# Designing a minibinder against response regulator MprA

The target was response regulator MprA from Planctomycetaceae.

Target sequence: MSSTTILIADDSRTIRTQVRRILVDEGFGTVEASSGVEALERIRECCPSAAVLDINMPELDGYGVCIELSRMGDPWNRLPIVFLTSMRSQALQTLGDELGAYLCKPVEPQSLLDALASVLPPHMKGTPQSI

Starting binder sequence: SRRREIIIEFLEALEELRDKIAKGEDGIVSSSVGDIRFALEYKDGVYRVYLFEDGEWKEIKAENGEEIESLTDAKMVAAAHLAELLKQQ

Computed backbone of the complex, before any changes:
């Protein structure tokens, strides 16, 4: 049985817990990282279908992760990304068309799911299992 | 895509420009990616990014008007502006 696994990379345990809860409730699998370096390790190890990636992380920020994925080539340079940001900017939507969707904190469940749907192939979107 | 490649190269170039400014000192350094010419300035804890547009250097400012105090935020603001310019071409 395959499930769509999403990486959650943020140095805040509170944010990781909130995002994990939203994604698990929607039927996604999750893996977590607390830094950009750890995020790259999890990506190589687990091959997630997408990442929810904080921009402001210690040692290697979210853009640094994108640069490293680009250097790794296919399939890593095509990993769908939802960036978490505290900055609200209309220009970020255009940047999102090129790098990955942007989601402004605080994280709201439907906003997160809509952002993931915008970057994932249709067959990989989570479908709630009956509970 | 070609725009994604330019944006990634631009972000990497901004990192490299920061490394060219001596730690603890103010400085301004410039570079280019393709036809895009830009500069990174660090002065008194504030980052500024400039693009060369229409024959002059223009500062890329945060939409909220606040000073940019981290390289990560400078990269975000500048990359967003560049993405808009590339879309209009």

All structures and binding changes here were computed, not measured, and reflect how a predictive model judged each variant's interface.

Round 1. Together, Glu63Ala and Lys75Ala were predicted to diminish binding sharply relative to the starting binder, which remained the parent (the best design so far). The binder's Glu63 had hydrogen-bonded to target Ser89, while its Lys75 had formed a salt bridge with target Asp61 and rested against target Tyr63. Alanine could supply neither polar interaction, but the variant could not be placed reliably enough to show which loss mattered.

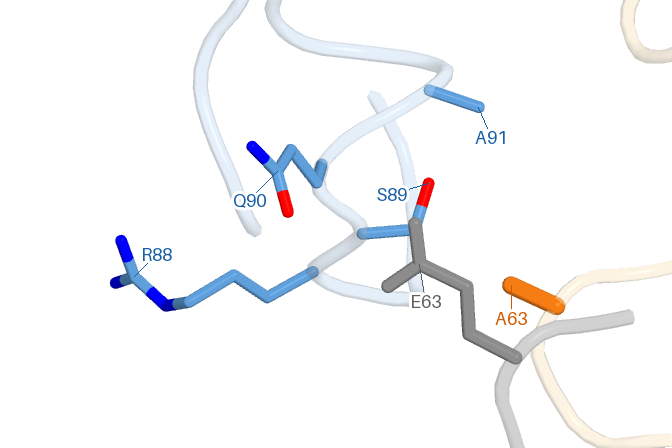
Glu63Ala near target Ser89, Gln90 and Ala91, with the old side chain gray, the new one orange and target residues blue. Only one of the repeated predictions is pictured each time, with dashes for its possible hydrogen bonds; only those that persist from model to model count as bonds in the text.

Round 2. Arg3Pro and Glu84Ser left predicted binding about the same, and the parent was kept. Proline still touched target Glu98 but gave up the salt bridge, while serine lost the hydrogen bond to target Thr94. New bonds from binder Glu63 to the backbone of target Gln90 and Ala91 may have compensated.

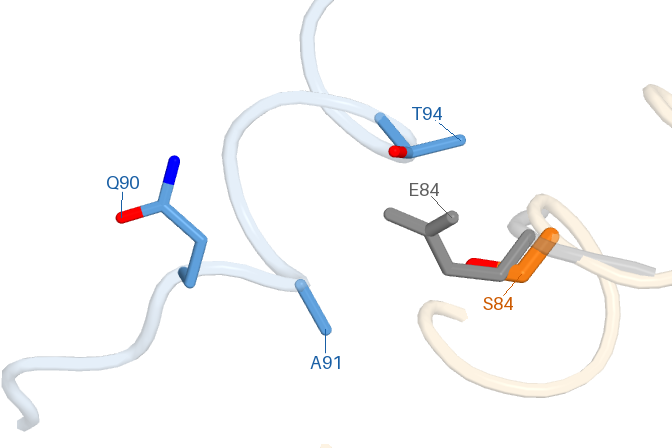
Glu84Ser beside target Gln90, Ala91 and Thr94.

Round 3. The loop mutations Glu25Gln and Glu67Pro made no appreciable difference to predicted binding and were not retained. Neither position had a lasting contact with the target before or after.

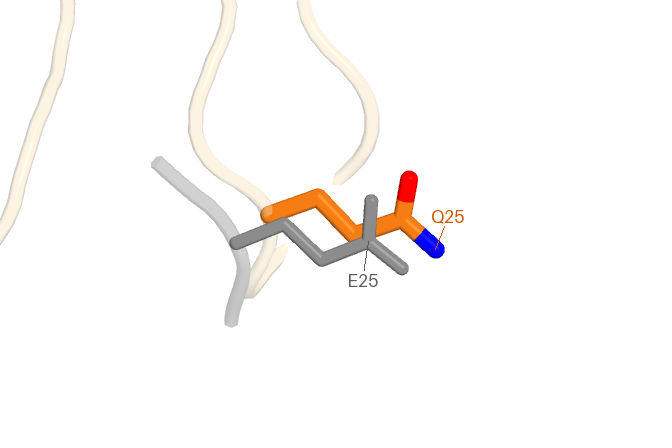
Glu25Gln, with no target residue near enough to draw.

Round 4. Pairing Glu12Val with Thr72Met was predicted to diminish binding, so the parent stood. Valine still lay against target Ile67 but lost the salt bridge to target Arg71. Methionine kept contact with target Ile55 but lost threonine's hydrogen bond to target Asp61. Greasy contact alone seemed a poor substitute for these polar interactions.

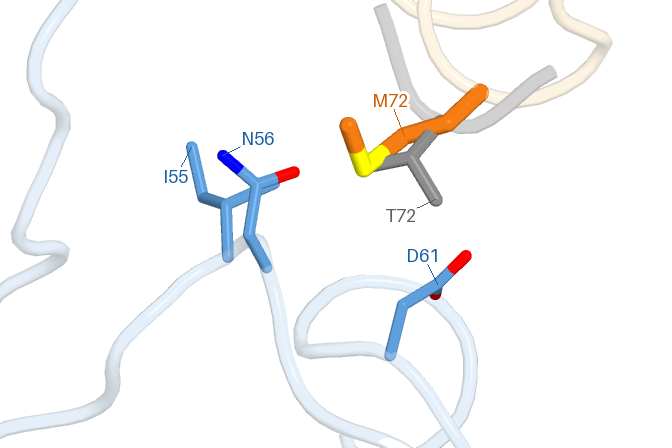
Thr72Met near target Ile55, Asn56 and Asp61.

Round 5. With Arg4Lys and Thr72Asp, predicted binding fell steeply, and both were discarded. Binder Arg4 had hydrogen-bonded to the backbone of target Asn77, Glu98 and Leu99, a network that lysine would struggle to reproduce. Aspartate would also bring a negative charge next to target Asp61. Without a dependable model of the complex, both explanations remained inferences.

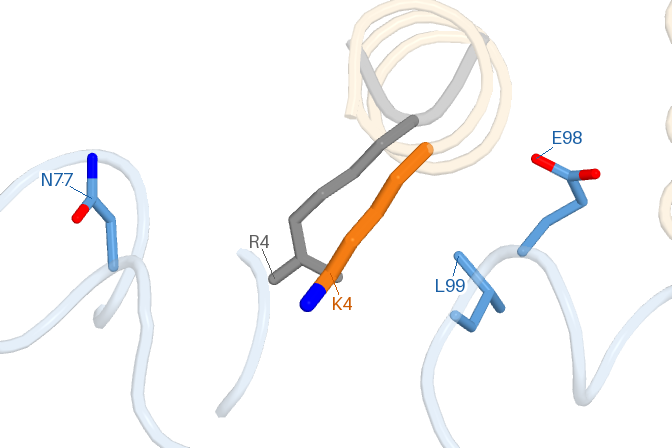
Arg4Lys beside target Asn77, Glu98 and Leu99.

Round 6. Ala80Phe and Ala83Leu, both in the binder's second helix, were predicted to diminish binding greatly and were dropped. The first alanine had sat against target Ala91, the second against target Thr94 and Leu95. No convincing arrangement emerged for the variant, perhaps because larger side chains could not fit between the helices.

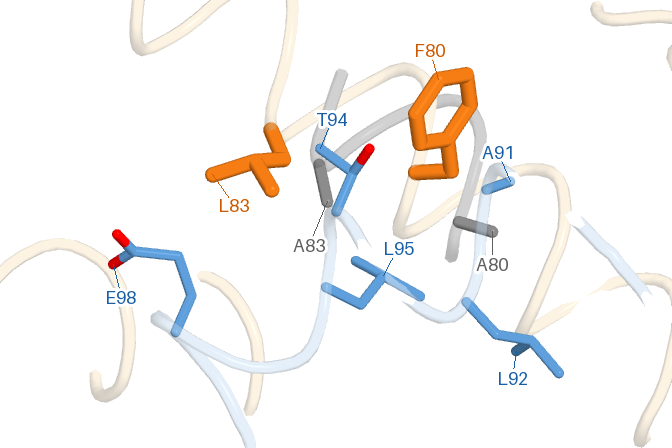
Ala80Phe and Ala83Leu facing target Ala91, Thr94 and Leu95.

Round 7. Ile8Asn and Ala79Tyr brought a large predicted loss of binding, leaving the parent in place. The isoleucine had touched target Leu99 and the alanine target Leu95. The variant's position was uncertain, but a polar amide and a bulky ring plausibly made poor partners for those leucines.

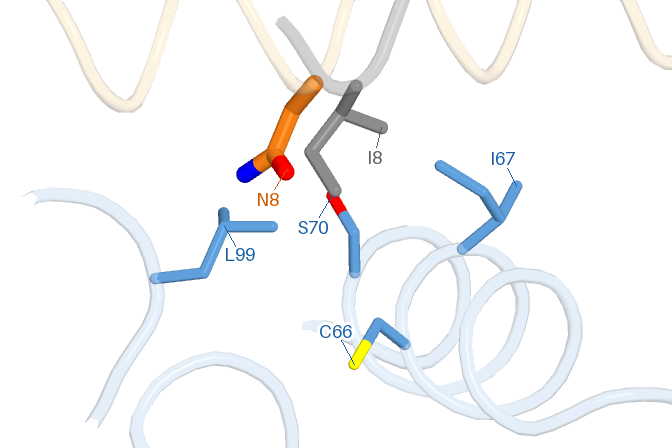
Ile8Asn near target Ile67, Ser70 and Leu99.

Round 8. Arg4Tyr with Ala83Ser was predicted to diminish binding and was set aside. Tyrosine leaned on target Leu99 but lost arginine's hydrogen bonds to the target backbone. Serine kept alanine's contacts and added a bond to the backbone of target Thr94, making the missing arginine the likelier cause.

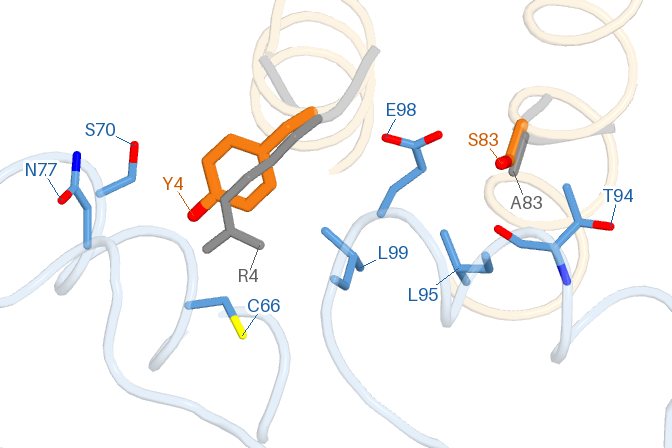
Arg4Tyr and Ala83Ser with target Asn77, Thr94, Leu95, Glu98 and Leu99.

Round 9. Phe52Leu and Ala62Lys were predicted to boost binding, and this variant became the parent. Binder position 52, in a strand, had no persistent target contact with either side chain. At loop position 62, lysine reached target Met87, which alanine had not. That added packing may have helped, though an indirect effect of the leucine could not be excluded.

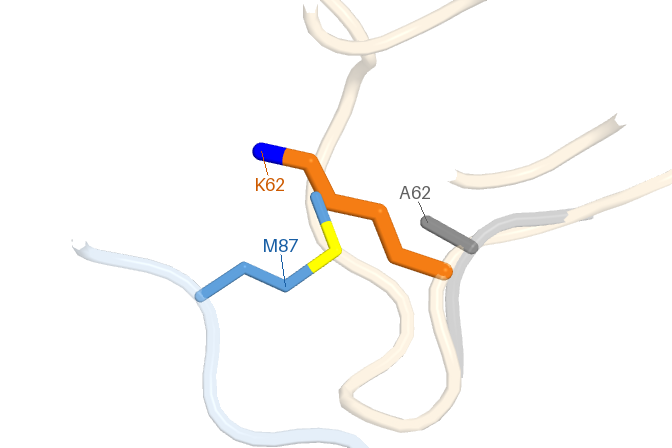
Ala62Lys beside target Met87.

Round 10. Against the new parent, Ile8Lys and Thr72Ala were predicted to diminish binding, and neither was kept. Lysine preserved the contacts with target Ile67 and Leu99 and hydrogen-bonded to target Ser70, but put a charge on a largely nonpolar patch. Alanine lost the hydrogen bond to target Asp61, as methionine had in round 4. New bonds elsewhere to target Asn56 apparently did not make up the difference.

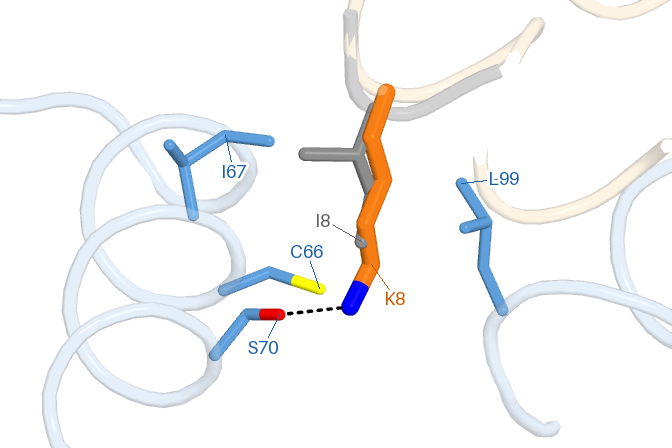
Ile8Lys among target Cys66, Ile67, Ser70 and Leu99.

Round 11. Combining Arg3Tyr and Glu63Ile gave a predicted boost in binding, and both were carried forward. Tyrosine lay against target Glu98, exchanging the salt bridge for a hydrogen bond from its own backbone, and the backbone of binder Arg4 also bonded to that glutamate. Isoleucine lost the hydrogen bonds to target Ser89, Gln90 and Ala91. The gain thus seemed more likely to come from the start of the binder's first helix.

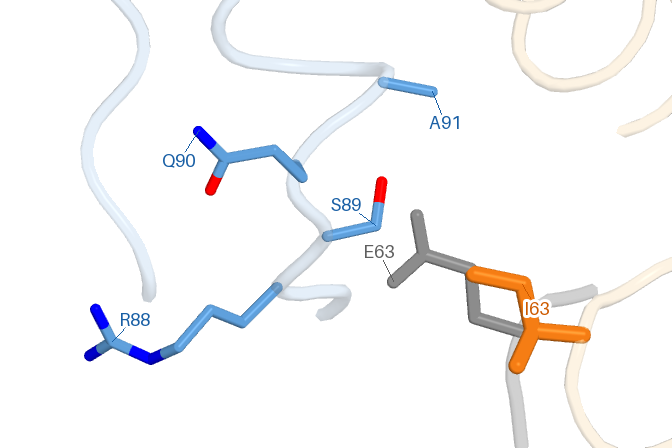
Glu63Ile near target Arg88, Ser89, Gln90 and Ala91.

Round 12. The reversion Ile63Glu, together with Met76Gln, was predicted to boost binding strongly, producing a new parent. Glutamate recovered its hydrogen bond to target Ser89. Glutamine kept methionine's contacts with target Tyr63 and Leu92, touched target Met87, and hydrogen-bonded to target Tyr63 and Thr85. Its amide probably suited the hydroxyl groups in this otherwise greasy site, although the two mutations were not tested separately.

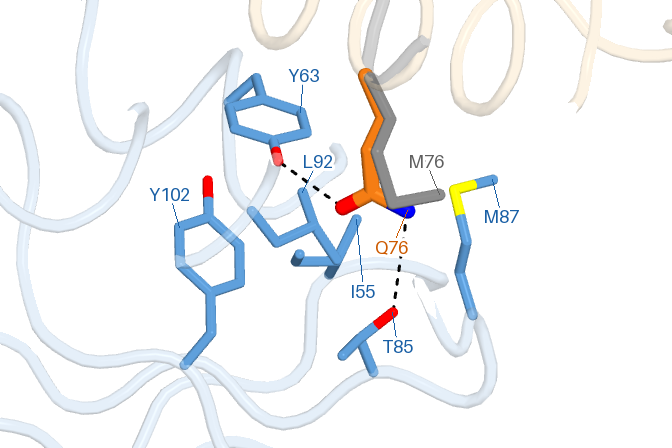
Met76Gln among target Tyr63, Thr85, Met87 and Leu92.

Round 13. Leu11Phe and Glu84Asp weakened predicted binding and were not adopted. Leucine had touched target Tyr63, and phenylalanine reached target Ile67 and Leu99 as well. Aspartate held the hydrogen bond to target Thr94 but lost contact with target Ala91. Since round 2 had tolerated a shorter residue at binder position 84, crowding by the ring was a reasonable suspect.

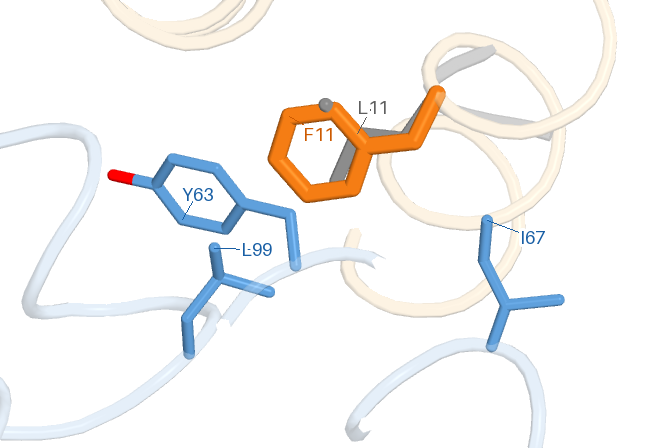
Leu11Phe beside target Tyr63, Ile67 and Leu99.

Round 14. For Leu11Lys and Lys87Asn, the prediction was severely diminished binding, so the parent stayed. The original residues had rested on target Tyr63 and Thr94, respectively. The variant yielded no trustworthy complex, but burying a charge in place of leucine could have been costly.

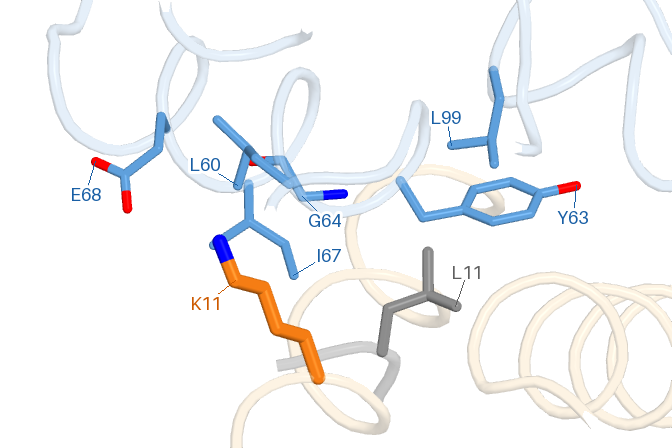
Leu11Lys, overlaid on the parent's pose, near target Tyr63, Ile67 and Leu99.

Round 15. Glu63His and Lys75Tyr were predicted to diminish binding drastically and were rejected. How this variant would sit was unclear. Histidine might have disturbed the bond to target Ser89, and tyrosine could not replace the salt bridge to target Asp61, echoing round 1.

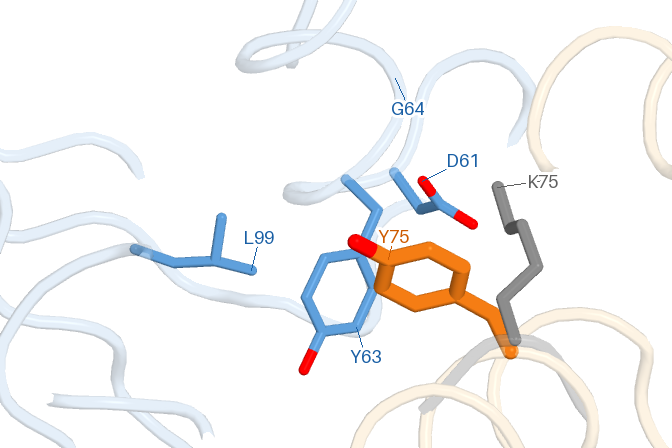
Lys75Tyr, overlaid on the parent's pose, near target Asp61 and Tyr63.

Round 16. With Glu63Asp and Glu84Tyr, predicted binding held roughly steady, and the parent was retained. Aspartate preserved the hydrogen bond to target Ser89. Tyrosine only grazed target Thr94, again suggesting that glutamate's hydrogen bond there was dispensable.

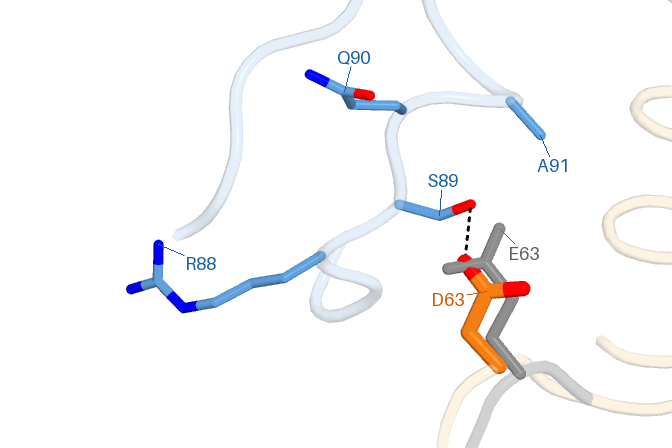
Glu63Asp beside target Arg88, Ser89, Gln90 and Ala91.

Round 17. Lys75Asn and the reversion Gln76Met were predicted to diminish binding sharply, and neither was kept. Asparagine still touched target Tyr63 but lacked the salt bridge to target Asp61. Methionine nestled among target Ile55, Tyr63, Met87 and Leu92 without glutamine's hydrogen bonds. Because packing survived at both positions, the lost polar interactions were the probable cause.

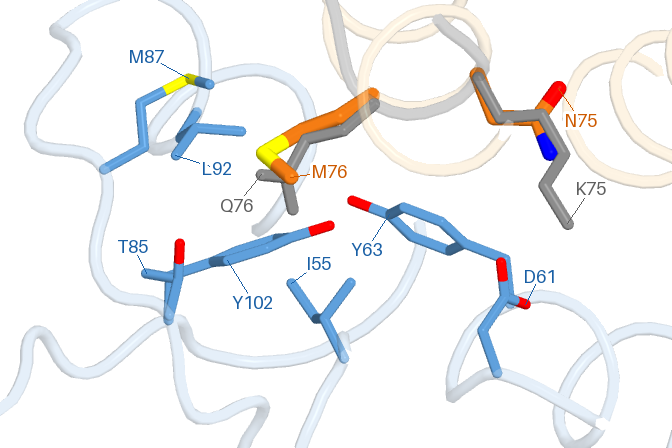
Gln76Met and Lys75Asn with target Asp61, Tyr63, Thr85 and Met87.

The best design overall came from round 12. It carried Arg3Tyr, Phe52Leu, Ala62Lys and Met76Gln, had a confidently modelled interface, and was predicted to bind far better than the starting binder.

Final binder sequence: SRYREIIIEFLEALEELRDKIAKGEDGIVSSSVGDIRFALEYKDGVYRVYLLEDGEWKEIKKENGEEIESLTDAKQVAAAHLAELLKQQ

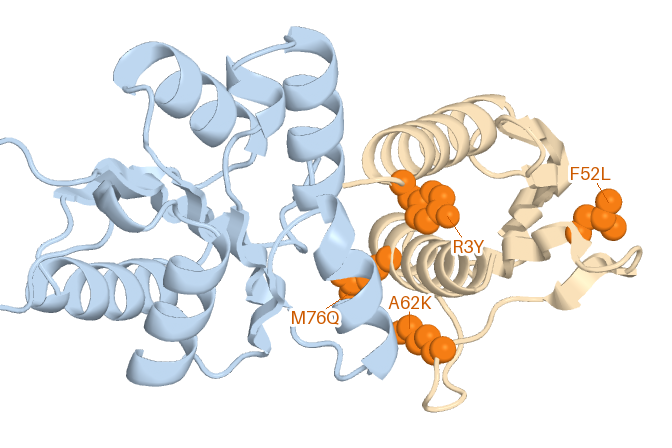
The final complex, with the target pale blue, the binder pale orange and side chains that differ from the start as orange spheres.

Against this target, the predictions favored well-placed polar groups amid snug nonpolar packing, although paired mutations left each residue's role an inference. On the binder's second helix, that meant a hydroxyl at Thr72 and a positive charge at Lys75 for target Asp61, plus an amide at binder Gln76 for target Tyr63 and Thr85. Small alanines at binder positions 79, 80 and 83 suited the close approach to the target helix around Leu95.

On the binder's first helix, the favored residues were aliphatic Ile7, Ile8 and Leu11, covering target Tyr63, Ile67, Leu95 and Leu99. They were flanked by binder Arg4, bonded to the target backbone, and binder Glu12, paired with target Arg71. Binder positions 3, 63 and 84 were more forgiving. The predictions argued against adding bulk at the alanines or position 11, putting polar or charged groups at positions 8 and 11, and giving up the bonds to target Asp61.